# Minibinder vs. a Falsihalocynthiibacter oxidoreductase: what each edit does at the interface

The target is an oxidoreductase from Falsihalocynthiibacter, and the chain shown may be one domain of it. The binder is a 63-residue helical minibinder. Structures and outcomes here are all computed, not measured: they are what a prediction model expects, and real binding may differ.

Target sequence: MSLTGITYANQEQQPQAEIVLTVSGQNILGYEKEGSAAFSIDMLQALPSETFMTSTIWTEGVHQFKGVPLSTLLAQVKLIDGAEPVTLRARAANDYAINFPAPEADDLYPIVAYEMDRELMSLRDKGPLWIVYPFDTEKKYRTETIYTRSIWQLEEIEVLE

Starting design: MMTYEEARESLKANTDEETFQEVEKAFDRVLRMNEDGLDEETKVRLFEMIVAQFRFEYERFNQ

Predicted starting complex, target first:
């Protein structure tokens, strides 16, 4: 009996691309109700990336982070009438959420990090995605404002306007 | 306004020891990274922000 279910026939246990991030909003082309753009890790890894070393208030020591600049990620979504994102709402798996201004189109930071120390991050290790700033490079990143935007276990970004 | 110590004691009473220690370690790093000092109101806001990021279900801390 114990091995009868191993065949996986009719079971949803085959490998599949796992969606790790959704980007939603009223300004996304074709979005008349609740539409979103969905990204897997593979899709994010195919986008231009940034890598930097930094310490954070949530980790010990200095770590290497790699991810997609938030500006680059937002460029992947098609907005109605060529609008530019202005205000974002980011939401974590635990429903922590914060609203903040969208980065300028050429800003390299923050990144939506998918790697720490060259490994994908598990949920237990603040993954799969973490909005990370290069905290050690400038004092302006070490503020309450920036700490609140540095959401780990990131699940959703909503373009509010 | 709640003081930092009141916020800390409230968390200690409402979460497990492991989570409390992780929050305290994160807050200690905030203090080290902000060598010029932080006023009490800012300390409380930062402490509560850290707590909010550690919880899967929000217990009603003052924010």
């Amino acid at each position: 009996m114990s091995l009868t279910g191993i065949t996986y026939a009719n079971q949803e246990q085959q490998p599949q691309a796992e969606i790790v991030l959704t980007v939603s909003g009223q300004n996304i082309l074709g979005y008349e109700k609740e539409g979103s753009a969905a990204f897997s890790i593979d899709m994010l890894q195919a986008l231009p990336s940034e890598t930097f070393m930094t310490s954070t208030i949530w980790t010990e020591g200095v770590h290497q982070f790699k991810g997609v600049p938030l500006s680059t990620l937002l460029a992947q979504v098609k907005l109605i009438d060529g609008a530019e994102p202005v205000t974002l709402r980011a939401r974590a798996a635990n429903d922590y959420a914060i609203n903040f201004p969208a980065p300028e189109a050429d800003d390299l930071y923050p990144i939506v990090a998918y790697e720490m120390d060259r490994e994908l991050m598990s949920l237990r290790d603040k993954g799969p995605l973490w909005i990370v700033y290069p905290f050690d490079t400038e004092k302006k990143y070490r503020t309450e404002t920036i700490y609140t935007r540095s959401i780990w276990q990131l699940e959703e970004i909503e373009v509010l306007e | 306004m709640m003081t930092y110590e009141e916020a800390r004691e409230s968390l200690k009473a409402n979460t497990d020891e492991e989570t409390f220690q992780e929050v305290e370690k994160a807050f200690d790093r905030v203090l080290r990274m902000n060598e010029d000092g932080l006023d009490e109101e800012t300390k409380v806001r930062l402490f509560e922000m850290i707590v909010a990021q550690f919880r899967f279900e929000y217990e009603r801390f003052n924010q």

The binder covers a mixed surface. One part is the target loop from Ser55 to Glu60, with Ile57 and Trp58 offering greasy contact and Glu60 a negative charge. Beside it lie target Asn94 and Tyr96, the helical residues Lys139, Glu144, Tyr147 and Thr148, and Trp152.

Two binder helices do the work. On helix 2, Arg29 hydrogen-bonds to the backbone of target Ile57 and Thr59 and forms a salt bridge with target Glu60, while Val30 and Met33 pack on target Ile57. On helix 3, Arg45 pairs with target Glu144, Met49 packs on target Trp58, Tyr147 and Thr148, and Gln53 and Phe54 meet target Trp58 and Trp152. Each edit below is made on the working design, meaning the best one so far.

## 1. Phe54 to Tyr

The edit is Phe54 to Tyr, on helix 3. Predicted binding is stronger, so Tyr54 joins the working design. Phe54 packs on target Trp58 and Trp152, and Tyr54 does the same. A likely reason is that tyrosine keeps the aromatic ring while adding a hydroxyl that tolerates water at the interface edge.

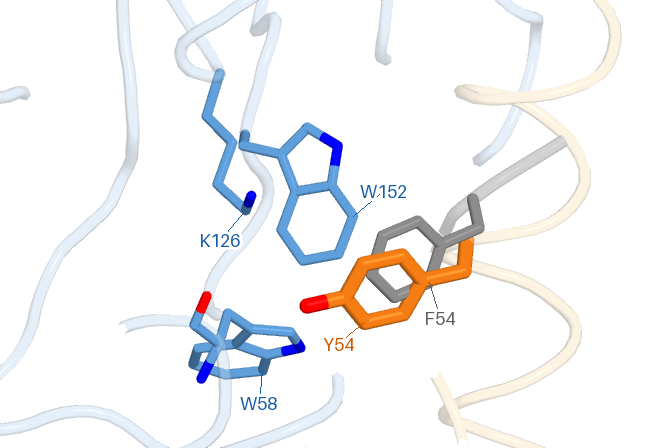
Binder Phe54 (gray) changed to Tyr (orange), with target Trp58, Lys126 and Trp152 in blue. Here and below, any dashes link polar atoms that lie close in one sampled model; the text follows the consensus of the predictions, so the two can differ.

## 2. Ala26 to Ser, Val51 to Gly, Phe56 to Arg

This step combines Ala26 to Ser on helix 2 with Val51 to Gly and Phe56 to Arg on helix 3. The trio scores above the working design, and all three edits are kept. Ala26 only grazes target Ile57, whereas Ser26 hydrogen-bonds to that residue's backbone. Phe56 packs on target Asn94 and Tyr96; Arg56 keeps only the Asn94 contact. Residue 51 has no steady target contact either way. The new hydrogen bond may help, but the edits are not separated.

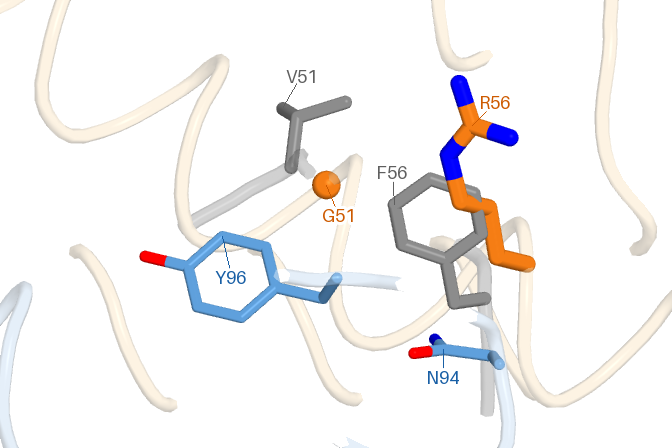
Binder Phe56 to Arg and Val51 to Gly, with target Asn94 and Tyr96.

## 3. Arg29 to Ile

Here Arg29, on helix 2, becomes Ile. Predicted binding is weaker, and the working design keeps Arg29. The arginine holds the backbone of target Ile57 and Thr59 and pairs with target Glu60; Ile29 retains only packing on target Ile57. The probable cost is the lost charge pairing and hydrogen bonding, which an aliphatic side chain cannot replace.

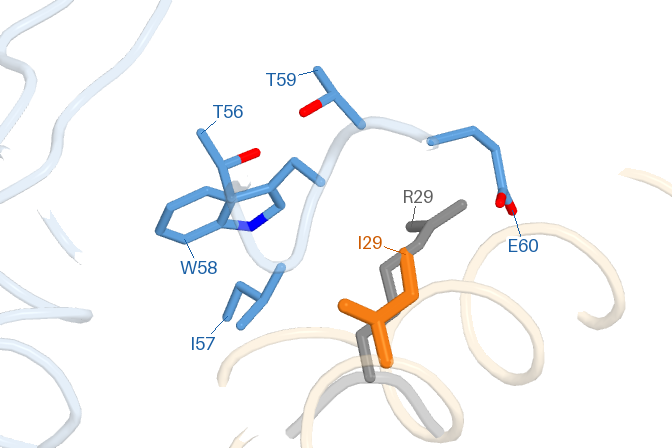
Binder Arg29 to Ile, with target Thr56, Ile57, Trp58, Thr59 and Glu60.

## 4. Ser26 to Tyr

The edit swaps Ser26 for Tyr. It is predicted to be strongly deleterious, so Ser26 stays. Ser26 hydrogen-bonds to the backbone of target Ile57, but with Tyr26 the model no longer settles on a reliable placement of the binder. The bulk of the ring is a plausible culprit where a small side chain sits against the target loop.

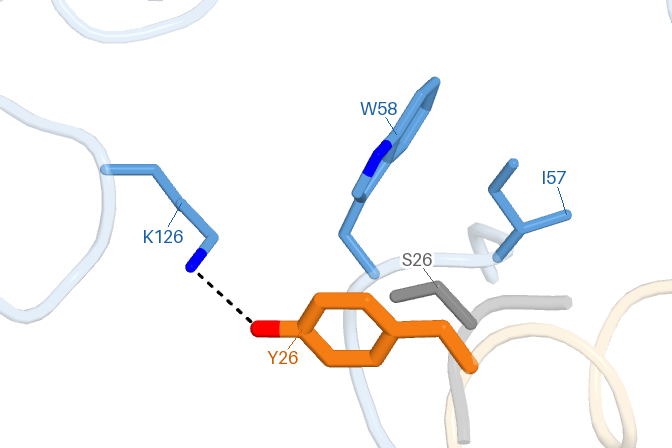
Binder Ser26 to Tyr, with target Ile57, Trp58 and Lys126.

## 5. Ser26 to Glu, Val30 to Ile, Met33 to Trp

Three helix 2 residues change together: Ser26 to Glu, Val30 to Ile and Met33 to Trp. Predicted binding is much weaker, and none is adopted. In the working design Ser26 bonds to the backbone of target Ile57, Val30 packs on that same residue, and Met33 packs on target Thr56, Ile57 and Arg142. The variant gives no dependable complex in which to read new contacts. Glu and Trp are both much larger than what they replace, which may matter, but the edits cannot be told apart.

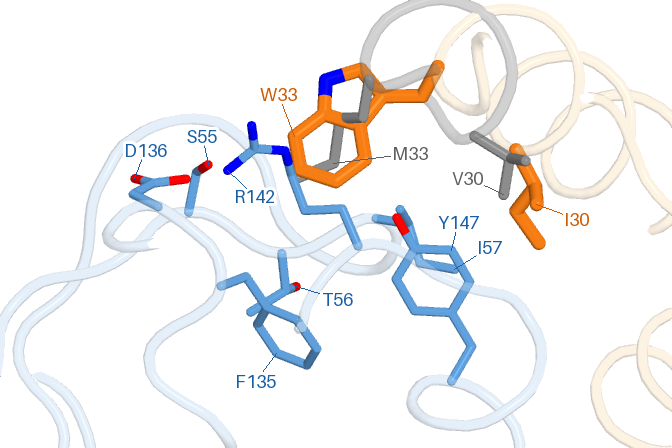
Binder Met33 to Trp and Val30 to Ile, with target Ser55, Thr56, Ile57, Phe135, Asp136, Arg142 and Tyr147.

## 6. Val30 to Lys, Met49 to Phe, Glu57 to Asp

This step pairs Val30 to Lys on helix 2 with Met49 to Phe and Glu57 to Asp on helix 3. The combination scores far below the working design, which is left as it was. Val30 packs on target Ile57, Met49 on target Tyr96, Tyr147 and Thr148, and Glu57 hydrogen-bonds to target Trp152. After the edits the interface is not predicted with any confidence. Lys30 would set a charge against greasy Ile57, a possible contributor, though nothing here isolates it.

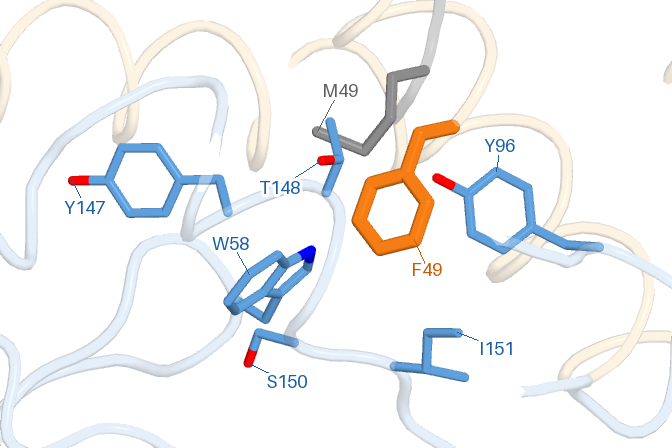
Binder Met49 to Phe, with target Trp58, Tyr96, Tyr147, Thr148, Ser150 and Ile151.

## 7. Met33 to Tyr, Leu46 to Glu, Arg56 to His

The edits are Met33 to Tyr on helix 2, and Leu46 to Glu and Arg56 to His on helix 3. Together they reduce predicted binding, and none is carried forward. Tyr33 gains a hydrogen bond to target Ser55 and still packs on target Ile57 and Arg142, but loses Thr56. His56 gives up the packing on target Asn94. Glu46 still packs on target Glu144, now with like charges close together; that repulsion may contribute, although the three effects remain mixed.

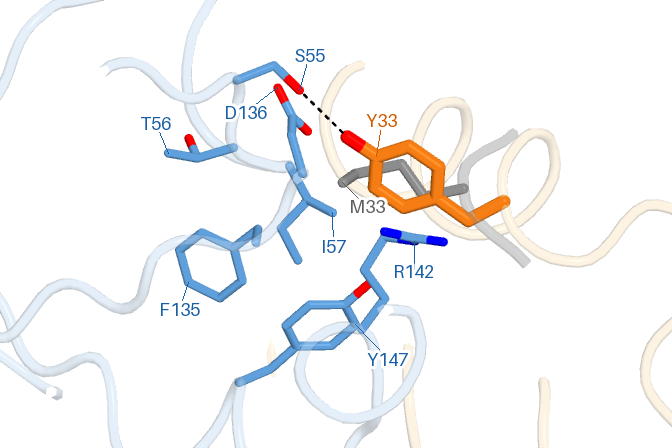
Binder Met33 to Tyr, with target Ser55, Thr56, Ile57, Phe135, Asp136, Arg142 and Tyr147.

## 8. Arg29 to Val, Tyr54 to Gln, Arg56 to Asn

Arg29 becomes Val, Tyr54 becomes Gln and Arg56 becomes Asn. Predicted binding is much weaker, and the working design does not change. At stake are Arg29's bonds to the target loop and its salt bridge with target Glu60, Tyr54's packing on target Trp58 and Trp152, and Arg56's packing on target Asn94. No trustworthy pose replaces them. Losing a charge and an aromatic ring at once may be too much, but the blame cannot be divided.

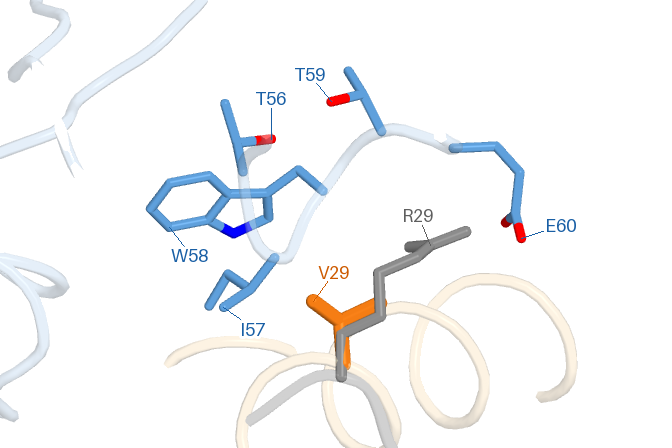
Binder Arg29 to Val, laid onto the earlier design's pose, with target Thr56, Ile57, Trp58, Thr59 and Glu60.

## 9. Arg29 to Trp, Val30 to Ala, Tyr54 to Phe

This step changes Arg29 to Trp, Val30 to Ala and Tyr54 to Phe. The result is predicted to be strongly deleterious, and all three are dropped. Trp29 cannot form the salt bridge that Arg29 makes with target Glu60, and Ala30 offers less surface than Val30 to target Ile57. Phe54 removes the tyrosine hydroxyl again. The binder's placement becomes unreliable, and the edits' shares stay unknown.

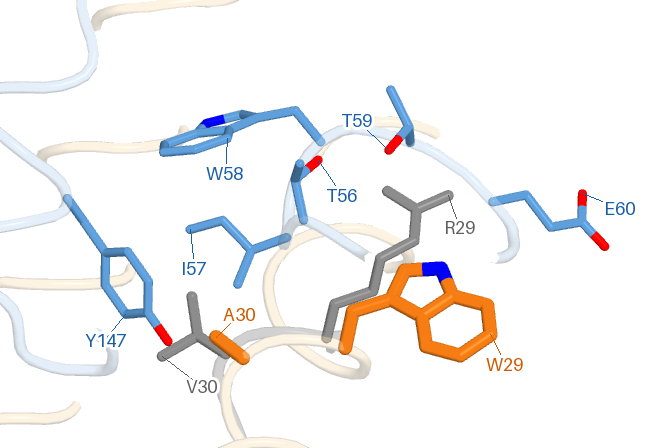
Binder Arg29 to Trp and Val30 to Ala, with target Thr56, Ile57, Trp58, Thr59, Glu60 and Tyr147.

## 10. Ser26 to Asp, Arg56 to Gly, Arg60 to Leu

The edits are Ser26 to Asp on helix 2, and Arg56 to Gly and Arg60 to Leu on helix 3. Predicted binding is essentially unchanged, so the working design stands. Asp26 packs on target Trp58 instead of bonding to Ile57, Gly56 merely grazes target Asn94, and Leu60 loses both the packing on target Ala93 and the salt bridge with target Glu155. The pose also shifts: binder Arg32 now pairs with target Glu60, and the backbone of Tyr54 bonds to target Asn94. These gains may offset the losses.

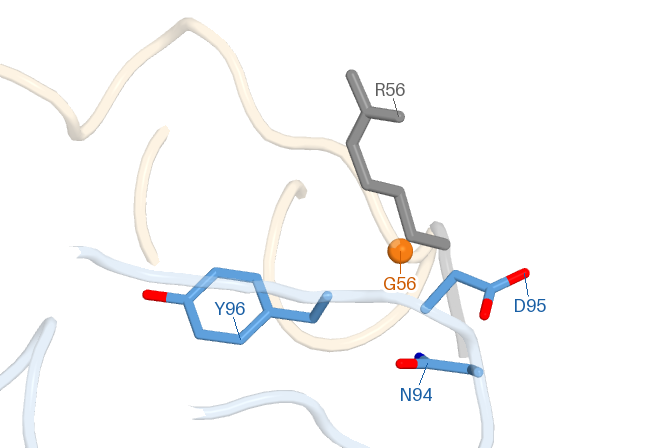
Binder Arg56 to Gly, with the old binder laid onto the new pose and target Asn94, Asp95 and Tyr96.

## 11. Asn34 to Gln

Asn34, in the loop between the two helices, becomes Gln. The edit is predicted to be neutral, and Asn34 remains. Asn34 hydrogen-bonds to target Tyr147, while Gln34 bonds to the backbone of target Arg142. One polar contact replaces another, which plausibly explains the level result.

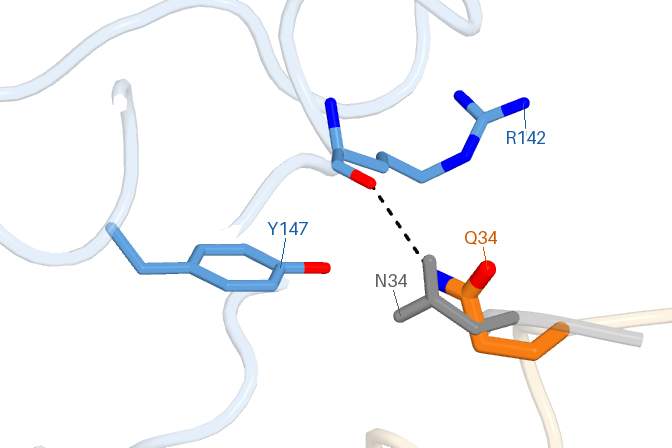
Binder Asn34 to Gln, with target Arg142 and Tyr147.

## 12. Glu57 to Asp

Glu57, on helix 3, is shortened to Asp with its charge intact. Predicted binding is improved, and Asp57 enters the working design. The contacts do not explain this: Glu57 hydrogen-bonds to target Trp152, while Asp57 has no steady target contact. The result does suggest that this edit alone is not what sinks the combination in step 6.

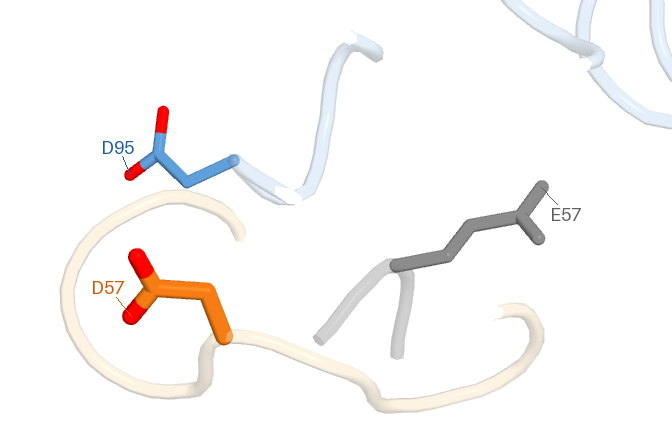
Binder Glu57 to Asp, with the old binder laid onto the new pose and target Asp95.

## 13. Ser26 to Gly

Ser26 is cut back to Gly. Predicted binding is much weaker, and Ser26 is retained. The hydrogen bond to the backbone of target Ile57 disappears, leaving a glancing touch, while binder Phe61 gains packing on target Leu123. Glycine has no side chain to make that bond, which probably matters here.

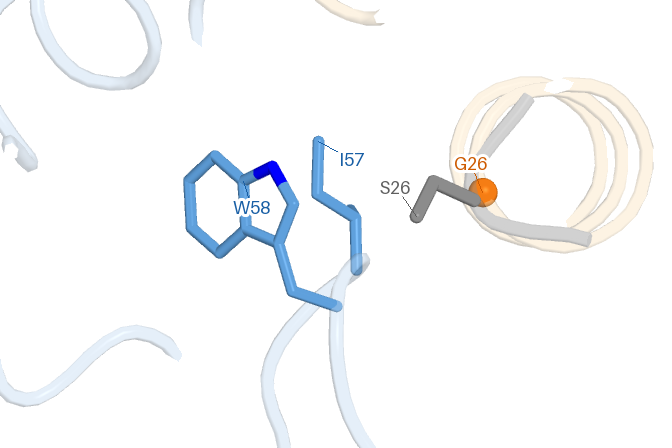
Binder Ser26 to Gly, with target Ile57 and Trp58.

## 14. Ala52 to Gln

Ala52, on helix 3, becomes Gln. The score barely moves, and Ala52 stays. Both residues pack on target Tyr96, and both hydrogen-bond to target Asn94 through their own backbone. That bond does not depend on the side chain, in keeping with the neutral outcome.

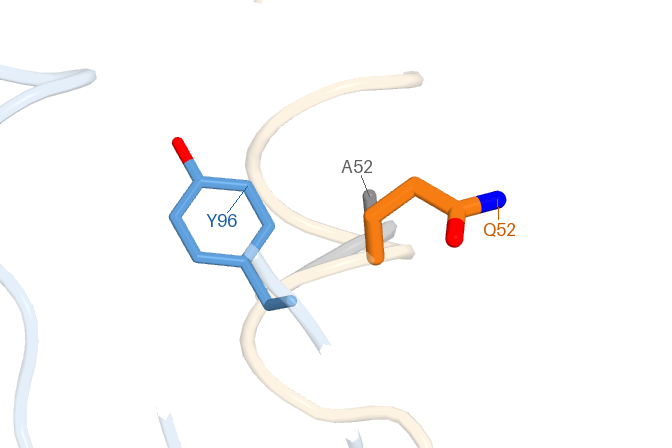
Binder Ala52 to Gln, with target Tyr96.

## 15. Arg29 to Ile, Met33 to Tyr, Arg55 to Tyr

Arg29 becomes Ile, Met33 becomes Tyr and Arg55 becomes Tyr. The set scores below the working design and is not adopted. Ile29 again keeps only target Ile57; Tyr33 gains a hydrogen bond to target Ser55 but loses Thr56; Tyr55 loses both of Arg55's hydrogen bonds to target Asn94. Binder Arg32 picks up a salt bridge with target Glu60. The lost polar contacts probably outweigh the new ones, with no single edit identifiable as the cause.

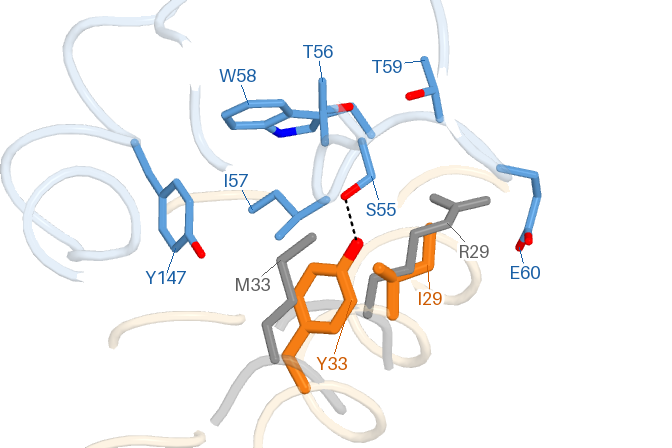
Binder Met33 to Tyr and Arg29 to Ile, with target Ser55, Thr56, Ile57, Trp58, Thr59, Glu60 and Tyr147.

## 16. Ser26 to Phe

Ser26 is replaced by Phe. Predicted binding is much weaker, and Ser26 holds its place. Its hydrogen bond to the backbone of target Ile57 has no counterpart, because the model finds no convincing pose for the variant. Phenylalanine is both bulky and unable to hydrogen-bond through its side chain, a likely mismatch here.

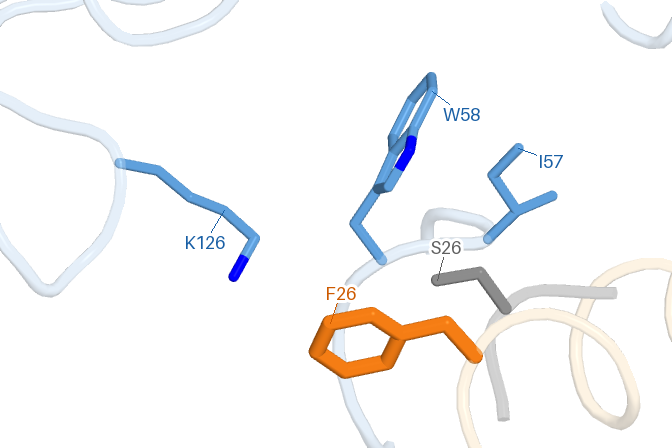
Binder Ser26 to Phe, with target Ile57, Trp58 and Lys126.

## 17. Arg60 to Leu

Arg60, near the end of helix 3, becomes Leu. Predicted binding is stronger, and Leu60 is carried forward. Arg60 hardly meets target Ala93, whereas Leu60 packs on target Ala93, Asn94 and Leu123. Binder Ala52 and Gln53 lose their backbone bonds to target Asn94, yet Leu46, Arg56 and Asp57 gain packing. A greasy side chain plausibly suits Ala93 and Leu123 better than a charged one.

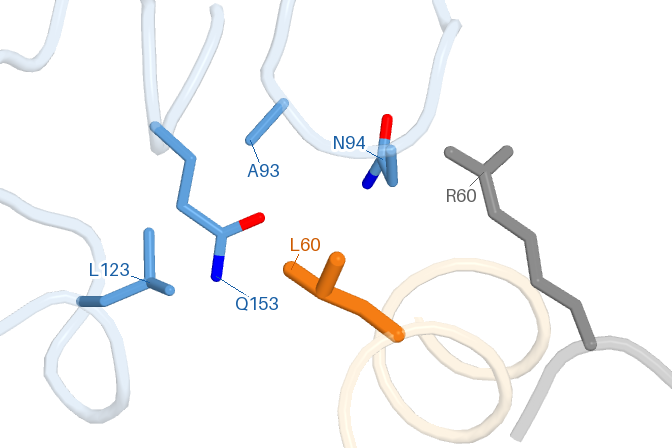
Binder Arg60 to Leu, with the old binder laid onto the new pose and target Ala93, Asn94, Leu123 and Gln153.

## 18. Phe27 to Met, Arg29 to Ile, Asn34 to His

This step joins Phe27 to Met and Arg29 to Ile on helix 2 with Asn34 to His in the loop. Predicted binding is improved, and all three edits are kept. Residue 27 has no steady target contact before or after. Ile29 again trades the arginine's polar contacts for packing on target Ile57. His34 packs on target Arg142 and Tyr147 and hydrogen-bonds to Tyr147, where Asn34 only brushes both. That fuller contact may compensate for losing Arg29, but the edits are not isolated.

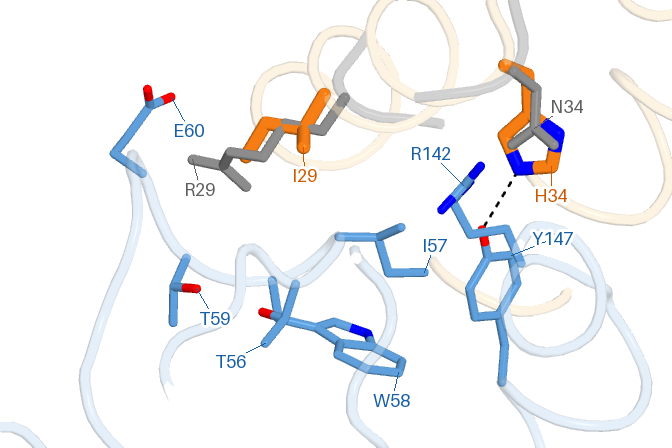
Binder Arg29 to Ile and Asn34 to His, with target Thr56, Ile57, Trp58, Thr59, Glu60, Arg142 and Tyr147.

## 19. Leu46 to Ile, Arg55 to Ile, Phe61 to Leu

All three edits lie on helix 3: Leu46 to Ile, Arg55 to Ile and Phe61 to Leu. Predicted binding is unchanged, and the working design is not updated. Ile46 still packs on target Glu144 and Tyr147, and Leu61 on target Leu123 and Arg124; residue 55 has no steady contact either way. Arg56 gains a bond to the backbone of target Asn94, while Met33 loses packing on target Ser55 and Ile57. Swapping one greasy side chain for another probably preserves most of the contact.

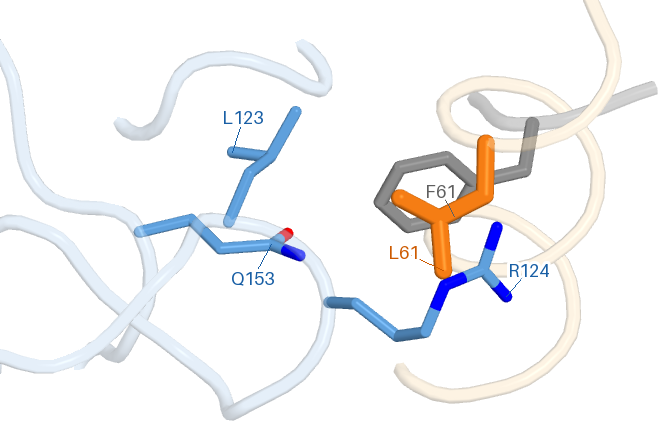
Binder Phe61 to Leu, with target Leu123, Arg124 and Gln153.

## The overall best

The best design is the one from step 18, and its predicted binding is much stronger than the starting design's. It carries Ser26, Met27, Ile29, His34, Gly51, Tyr54, Arg56, Asp57 and Leu60.

Final design: MMTYEEARESLKANTDEETFQEVEKSMDIVLRMHEDGLDEETKVRLFEMIGAQYRRDYELFNQ

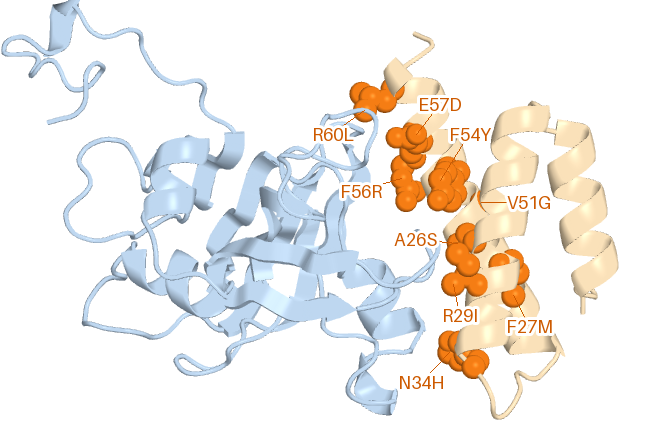
The whole final complex, target pale blue and binder pale orange, with side chains that differ from the start as orange spheres.

## What this target wants from a binder

Against target Ile57, the predictions favor a small side chain with a hydroxyl at position 26. Tyr, Phe and Gly each do badly there alone; Asp is tolerated in one combination. Val30 and Met33 supply greasy packing nearby. Every set that replaces either one fares worse, but neither is tested alone.

Position 29 depends on context. Ile is worse than Arg when changed alone, yet it belongs to the best design alongside Met27 and His34. At position 34, a polar side chain that reaches target Tyr147 or Arg142 is favored.

On helix 3, the predictions favor Tyr at 54, between target Trp58 and Trp152, and Leu at 60, against target Ala93 and Leu123. Asp at 57 is also favored, for reasons the contacts leave open. Leu or Ile seems to serve at 46, while a negative charge beside target Glu144 is best avoided, as is bulk at position 26. Arg45 and Asp36, never varied, pair with target Glu144 and Lys139, and keeping those opposite charges looks sensible.